# Designing a minibinder against a rubrerythrin domain

The target is a rubrerythrin diiron-binding domain-containing protein from Geobacteraceae.

Target sequence: MSDMTDDMTKKVFLDVCAGIEKLCADLYHHYSTIYQDIPEAASLWKKTALEEENHQKQFELALRLWDETEFDVLNDSLKQAYTIQYKLMTFMNNIKSSKPDLLTAVSKAIEMEKKLAALHVNTALKFKEASMQDMFKALSEADNGHMADLQRYQSILSLPHCEMEG

Starting binder: QTIEEFLEELKEIVREELKKNGGGLDDDQMFELMKMLHKRFMDFVGKFFNEDEEDEFEEFFDRLFEIFEENFLQ

Predicted complex (target, then binder):
């Protein structure tokens, strides 16, 4: 593959990452709406959705300001990112026609945050620029923060006197 | 739409863009083409693959990437 194609692959990868953040934001906004009768859940989903929108904007800014950078491997990273994106799209399509129970929604979100954190750490290790490394490390830390918040809420939902609605 | 029909659609899009632009694309034109192909790809895979078909998706992705190399190396 030529140097021009390699540069295009880097740009496509950043665009896919922005798309992943948008899908996450859309999912969490959807959950905020359908669980609005549970204020704590709706608040958690909305807060997380707004953070994912900020992450999307960071990738979009990076893409607009893109200068030539050097990183080692793109094909496997691109495939990993596309795999996450397609699974999120498929999941979104499935839930539009139904309302999952809240514990299931929280559990699935925890699994998703684990995969995003892994993607971001693995990606950070492949960049040679400190700014890109720092960006992906910060995104992984944000994913871990989201996961911790969701796990705390999952524990609350699992208490014997706090039954799931529905 | 089958995988083969989708792959032929992508090849035709690339052929048409190259023909429209005299057989070559500058960097901006190439990036816009790649964004168009990406959108079509994601629209297709979101309808075609289930969440549990990761291996099938990865085989499809590898094949799509090979087609991309053929159209930009020739």
């Amino acid at each position: 593959m030529s140097d021009m194609t390699d540069d295009m692959t880097k740009k496509v990868f950043l665009d896919v990452c922005a798309g992943i953040e948008k899908l996450c934001a859309d999912l969490y906004h959807h959950y905020s709406t359908i669980y609005q009768d549970i204020p704590e859940a709706a608040s958690l989903w909305k807060k997380t959705a707004l953070e994912e929108e900020n992450h999307q904007k960071q990738f979009e800014l990076a893409l607009r300001l893109w200068d030539e950078t050097e990183f080692d491997v793109l094909n496997d990273s691109l495939k990993q990112a596309y795999t996450i994106q397609y699974k999120l799209m498929t999941f979104m399509n499935n839930i539009k026609s139904s309302k999952p129970d809240l514990l299931t929604a929280v559990s699935k979100a925890i699994e998703m945050e684990k995969k995003l954190a892994a993607l971001h750490v693995n990606t950070a290790l492949k960049f040679k620029e400190a700014s890109m490394q720092d960006m992906f490390k910060a995104l992984s830390e944000a994913d871990n923060g989201h996961m911790a918040d969701l796990q705390r809420y999952q524990s609350i939902l699992s208490l014997p006197h706090c039954e799931m609605e529905g | 739409q089958t995988i083969e029909e989708f792959l032929e659609e992508l090849k035709e899009i690339v052929r048409e863009e190259l023909k429209k632009n005299g057989g070559g694309l500058d960097d901006d034109q190439m990036f816009e083409l790649m964004k168009m192909l990406h959108k079509r790809f994601m629209d297709f895979v979101g309808k075609f693959f289930n969440e549990d078909e990761e291996d099938e998706f990865e085989e499809f992705f590898d094949r799509l990437f090979e087609i991309f190399e053929e159209n930009f190396l020739q």

All structures and binding effects described here are predicted by computer, not measured in a lab.

## The contact helices and their connecting loop

What do F31→V, F49→I and F57→D do to the binder? F31 rests against the target's M8, K11 and L63, F49 against Y86 and T90, and F57 against Y82, T83 and Y86. Compared with the parent (the best design so far), the variant is computed to be unfavorable. It has no reliable bound position, perhaps because so much aromatic surface disappears at once.

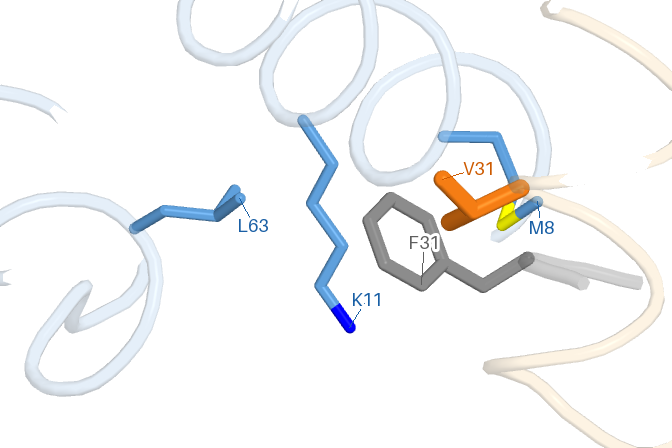
F31→V near target M8, K11 and L63, with the old side chain gray, the new one orange and target residues blue. These views use one predicted model apiece and draw its polar contacts as dashes; only those that persist from model to model count as bonds in the text.

How does the binder take F49→M, E51→W and E54→V? In the loop, F49 touches target Y86 and E51 touches T90, while nearby E54 contacts T83 and Y86 and forms a salt bridge with K87. The combination is computed to be unfavorable, and its placement is uncertain. Valine cannot make that salt bridge, which may contribute.

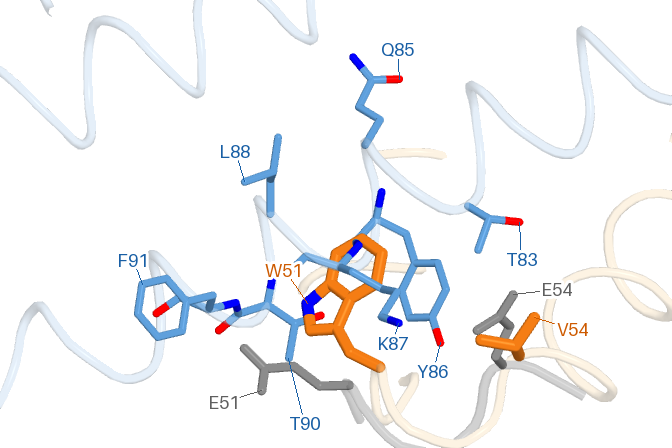
E51→W and E54→V laid onto the parent's pose, near target T83, Y86, K87 and T90.

What about D27→F, early in helix 2, where the aspartate only grazes target M4 and M8? This is computed to be neutral. The ring settles against target M4, D7, M8 and K11, but the binder's F41 loses Y82 and its E54 loses T83 and Y86, possibly offsetting the gain.

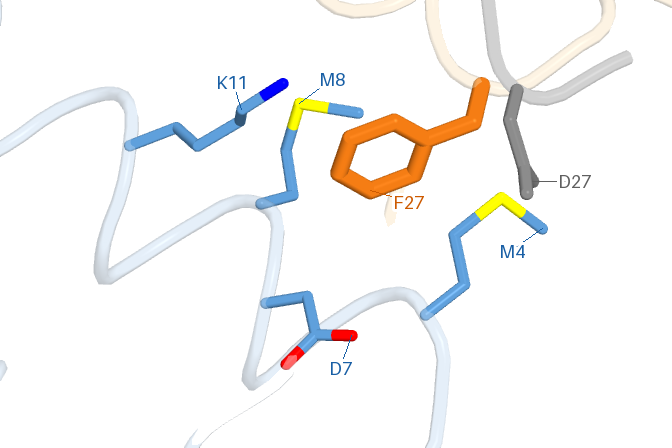
D27→F beside target M4, D7, M8 and K11.

Does F65→S matter, given that this helix 3 ring lies against target M1 and N75? The computed effect is negligible. Serine hydrogen-bonds to N75, which may compensate for the lost packing.

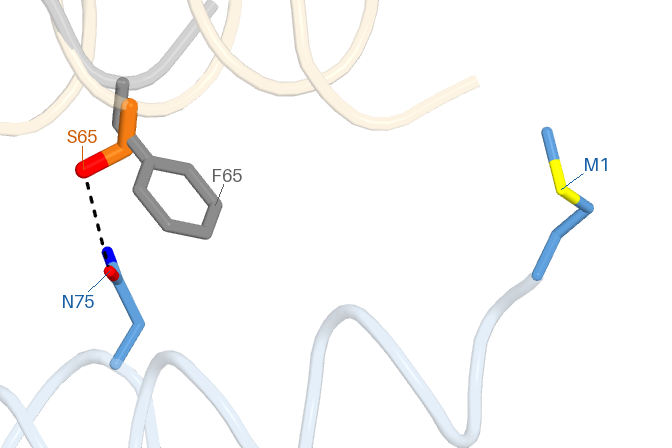
F65→S beside target M1 and N75.

What follows from F49→I, D62→E and L73→I? F49 leans on target Y86, D62 pairs with K79, and L73, in the tail, brushes M1. Together they are computed to be unfavorable. No dependable complex emerges, so the cause is unclear, conservative though each substitution looks.

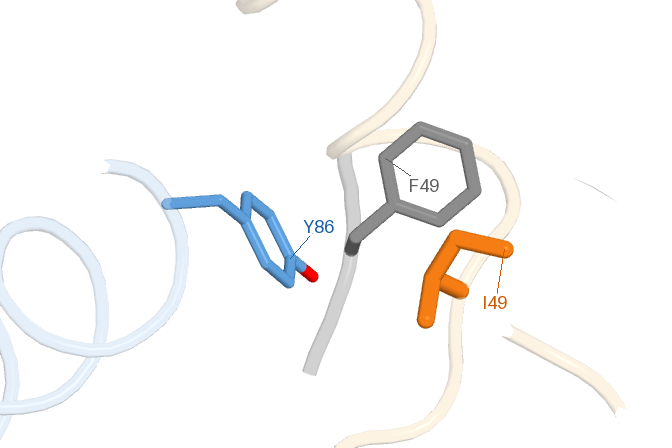
F49→I next to target Y86.

## Around the target's Y82 and Y86

How do M42→Q, E51→D and E54→S fare? M42, in helix 2, nestles among target Y82, Q85, Y86 and M89, while E51 meets T90 and E54 pairs with K87. The result is computed to be unfavorable, with no clear binding arrangement. A polar amide in a largely hydrophobic site could be costly, as could the missing salt bridge.

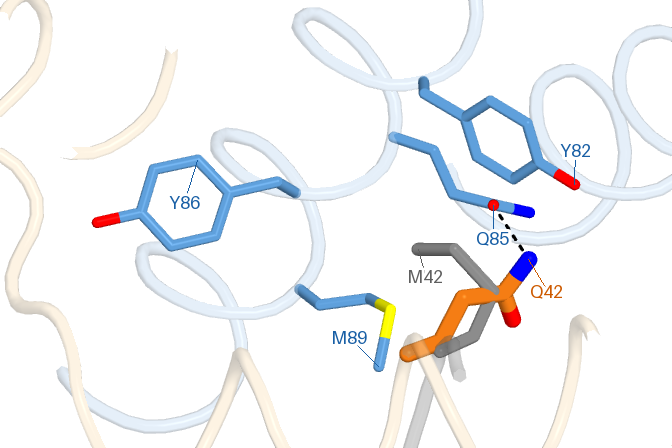
M42→Q among target Y82, Q85, Y86 and M89.

And M42→F alone, in that same site? It is computed to be unfavorable, and the binder cannot be placed with confidence. Hydrophobicity seems insufficient here: the site may need methionine's slim, flexible chain.

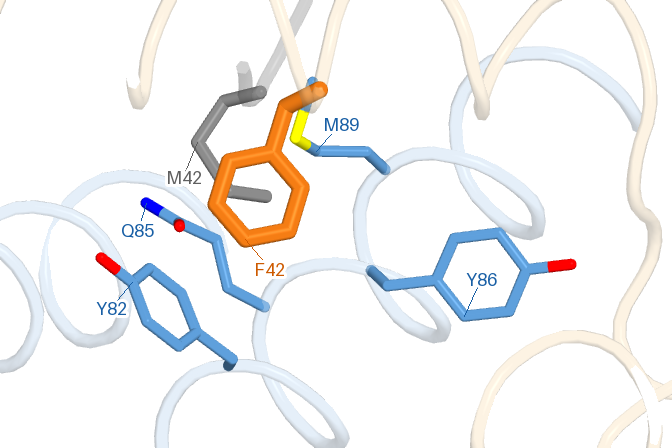
M42→F among target Y82, Q85, Y86 and M89.

What happens with F68→D, at a helix 3 position with no lasting target contact? The substitution is computed to be unfavorable, leaving the complex poorly defined. Interface contacts don't explain this, but the ring may support the binder's own fold.

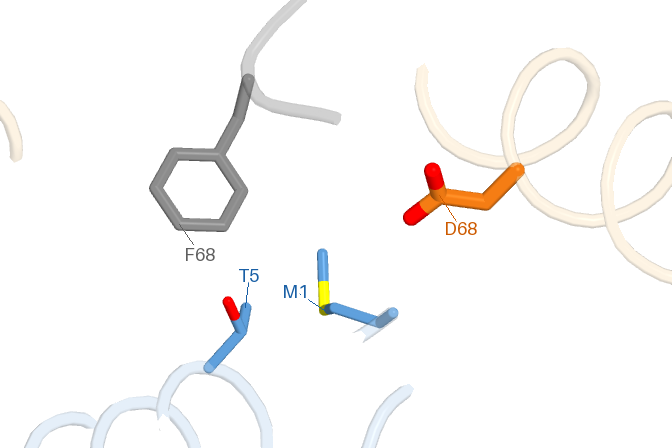
F68→D laid onto the parent's pose, with target M1 and T5.

Where do H38→Y, E54→Q and D62→K lead? H38, in helix 2, both touches and hydrogen-bonds to target Y82, and the two acids pair with K87 and K79. This variant is computed to be unfavorable and lacks a trustworthy position. Neither salt bridge can survive, and the new lysine might repel K79, though the tyrosine could also be responsible.

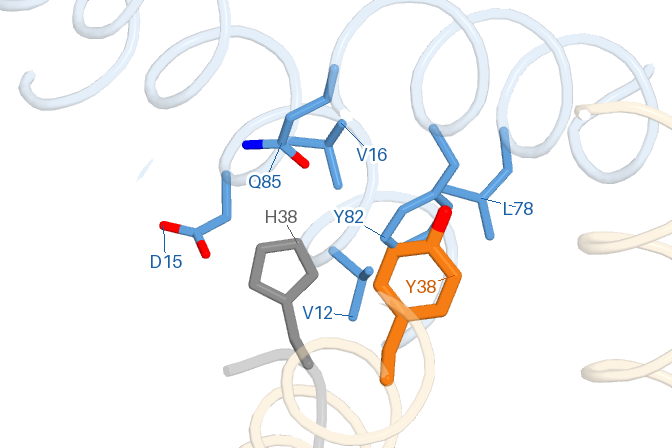
H38→Y laid onto the parent's pose, near target V12, V16, Y82 and Q85.

## The end of helix 2 and its neighbors

What comes of G46→V, N50→V and E59→K? G46 skims target M89, T90 and N93, N50 makes a backbone hydrogen bond to Y86, and E59 has no regular partner. The set is computed to be neutral. V46 reaches M89, V50 keeps the backbone bond and K59 stays free. Elsewhere, the binder's M34 loses target M8 and its E54 loses a bond to Y86, perhaps canceling any benefit.

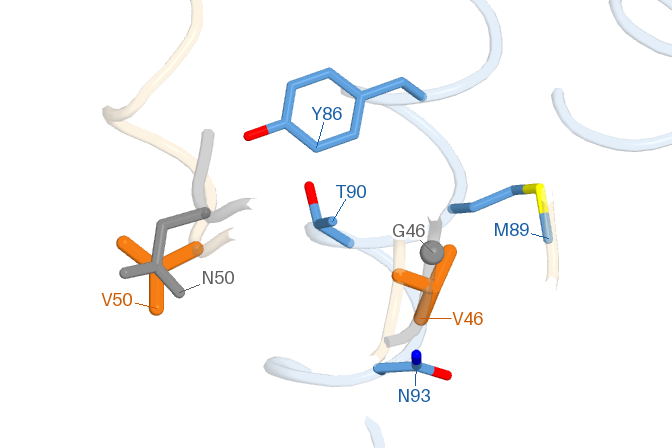
G46→V and N50→V near target Y86, M89, T90 and N93.

What does G46→I do alone, replacing the glycine that skims target M89, T90 and N93? It is computed to be favorable, and this variant becomes the parent. Isoleucine lies against M89, and the binder's D27 now sits more closely against target M8. The new side chain probably covers hydrophobic surface that glycine left open.

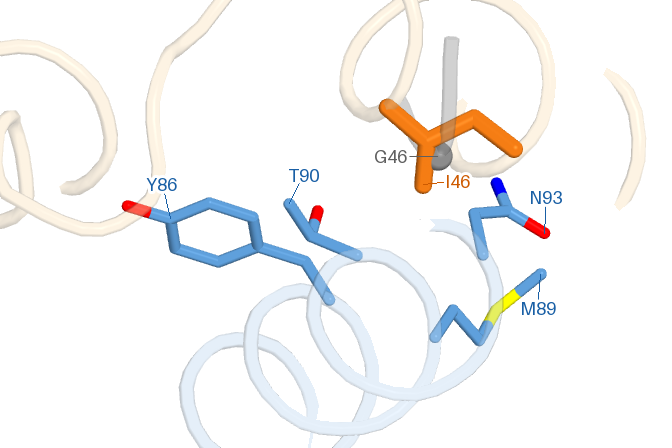
G46→I near target Y86, M89, T90 and N93.

Can helix 3 accept F57→R, where the ring lies across target Y82, T83 and Y86? The change is computed to be strongly unfavorable, with no credible docking. A charge likely suits this aromatic patch poorly, especially a positive one near the target's K79 and K87.

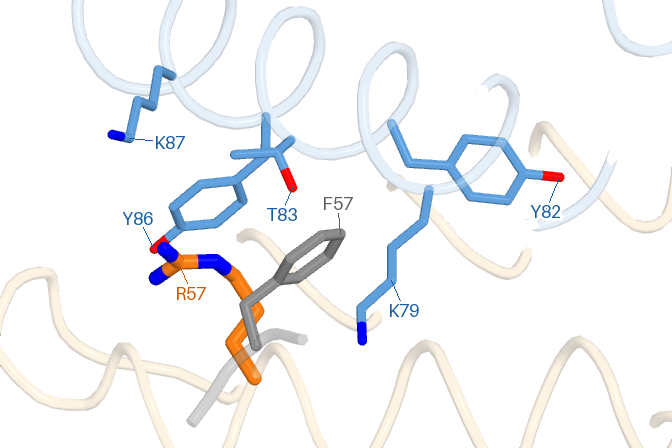
F57→R with target K79, Y82, T83, Y86 and K87.

How about F41→Y, F49→M and L73→A? These residues touch target Y82, Y86 and T5, respectively. The trio is computed to be highly unfavorable, and the binding geometry is unresolved. An added hydroxyl, a lost ring or a shortened tail residue could each play a part.

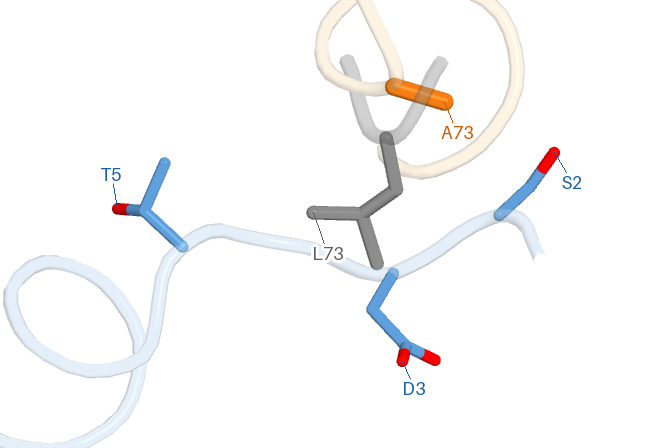
L73→A near target S2, D3 and T5.

Does N50→I alter a loop whose backbone hydrogen-bonds to target Y86? It is computed to be unfavorable. I50 only brushes Y86, and the binder's H38 trades target V16 and Q85 for V12. Binder F41 also loses target Y82, while F65 gains it and K79. This suggests a shift across the interface.

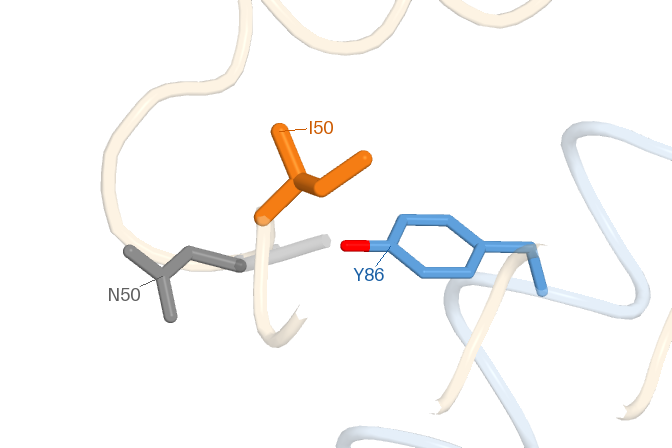
N50→I next to target Y86.

## The two ends of the interface

What if D27→F, V45→S and N50→I come together? In the parent, D27 touches target M8, V45 in helix 2 touches Y86, and N50 bonds to Y86 through its backbone. The combination is computed to be strongly favorable and becomes the new parent, retaining I46. F27 spreads over target M4, D7, M8 and K11, S45 still meets Y86, and I50 has no persistent contact. On helix 3, E58 gains a hydrogen bond to target T83, L64 reaches Y82 and F65 reaches L78.

The binder may be seating itself better overall, but no one substitution can take the credit. D27→F alone was neutral in the starting design, N50→I alone was unfavorable, and V45→S is untested by itself.

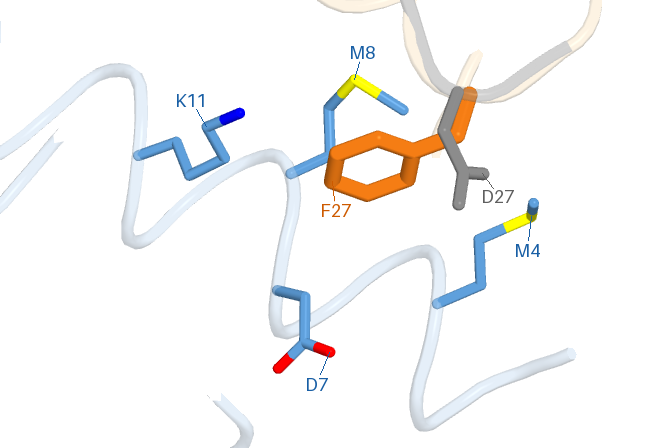
D27→F beside target M4, D7, M8 and K11.

How does M42→F behave in this parent, where methionine still touches target Y82, Q85, Y86 and M89? It is computed to be very unfavorable. The ring keeps the same partners, so the contacts offer no explanation, though a poor fit in shape is plausible.

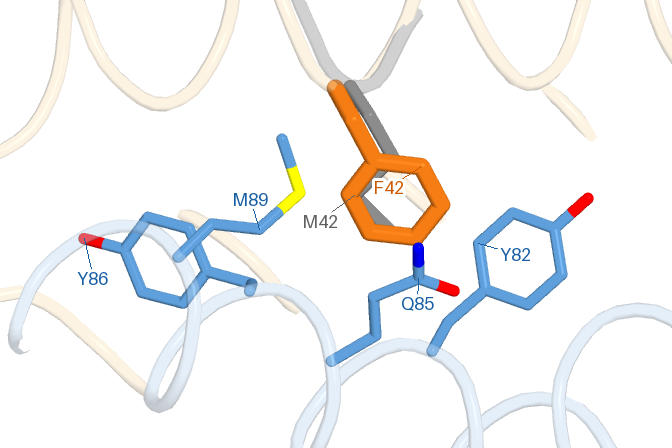
M42→F among target Y82, Q85, Y86 and M89.

Does Q74→N register at the binder's C-terminus, which just grazes target T5? The computed outcome is essentially unchanged. Asparagine grazes T5 too, as might be expected of a similar amide at the rim.

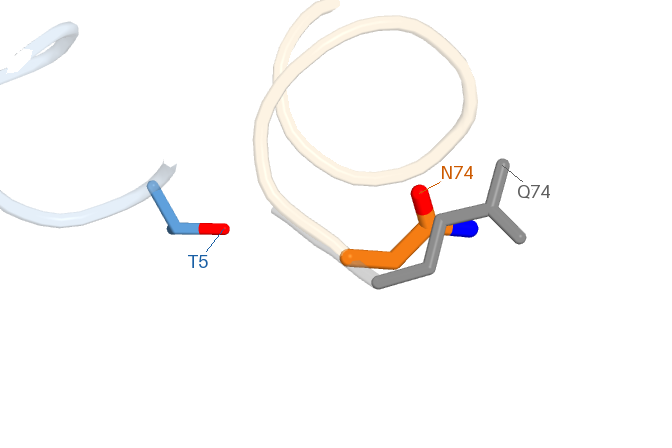
Q74→N near target T5.

## The central patch and helix 3

What is the effect of F41→I, F57→M and L73→M? F41 touches target Y82, F57 spans Y82, T83 and Y86, and L73 rests on T5. This is computed to be markedly unfavorable, and the parent stays. I41 keeps Y82, but M57 holds only Y86, and M73 merely brushes M1. Despite some new contacts elsewhere, the binder's E54 and E58 both lose target T83, and E58 loses K79, suggesting that helix 3 sits less well.

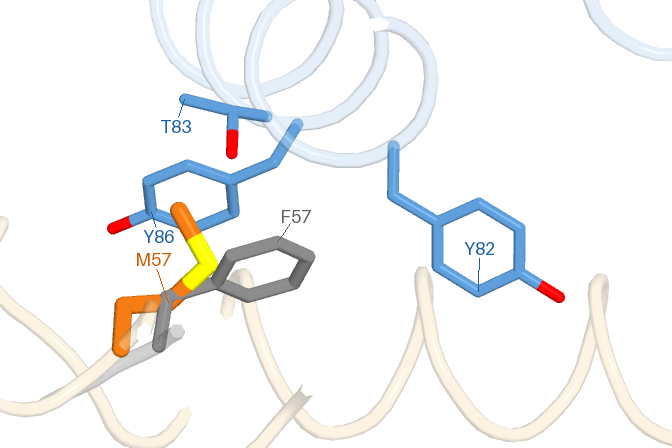
F57→M beside target Y82, T83 and Y86.

And M42→F with D52→P and E58→G? M42 occupies its site by target Y82 and Y86, D52 in the loop pairs with K87, and E58 touches K79 and hydrogen-bonds to T83. The variant is computed to be strongly unfavorable, with no convincing bound structure. M42→F is costly even alone, and losing the acids or putting glycine in a helix may add to that.

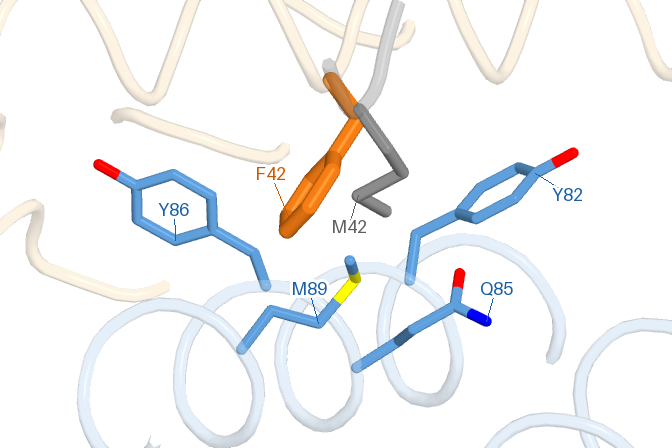
M42→F among target Y82, Q85, Y86 and M89.

## What this target wants

The best design carries D27→F, V45→S, G46→I and N50→I. It is predicted to bind far better than the start, with a confidently modelled interface.

Final binder: QTIEEFLEELKEIVREELKKNGGGLDFDQMFELMKMLHKRFMDFSIKFFIEDEEDEFEEFFDRLFEIFEENFLQ

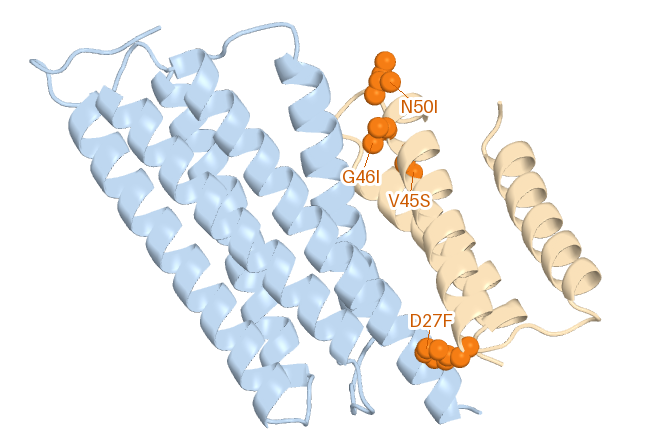
The final complex, with the target pale blue, the binder pale orange and side chains that differ from the start as orange spheres.

The predictions favor hydrophobic cover around the target's Y82, Y86 and M89: flexible methionine at binder position 42, phenylalanine at 57 and isoleucine at 46. Binder F41, F49 and F61 add aromatic packing, and H38 hydrogen-bonds to target Y82 and Q85. Binder F27, M30, F31 and M34 cover the patch around target M8, while acids at 52, 54, 58 and 62 face target K87 and K79. The evidence for these supporting residues comes mostly from contacts and combined substitutions.

The predictions argue against phenylalanine at 42, arginine at 57 and aspartate at 68, and favor I50 only alongside F27 and S45. Peripheral positions 65 and 74 appear more forgiving, each accepting a small polar side chain.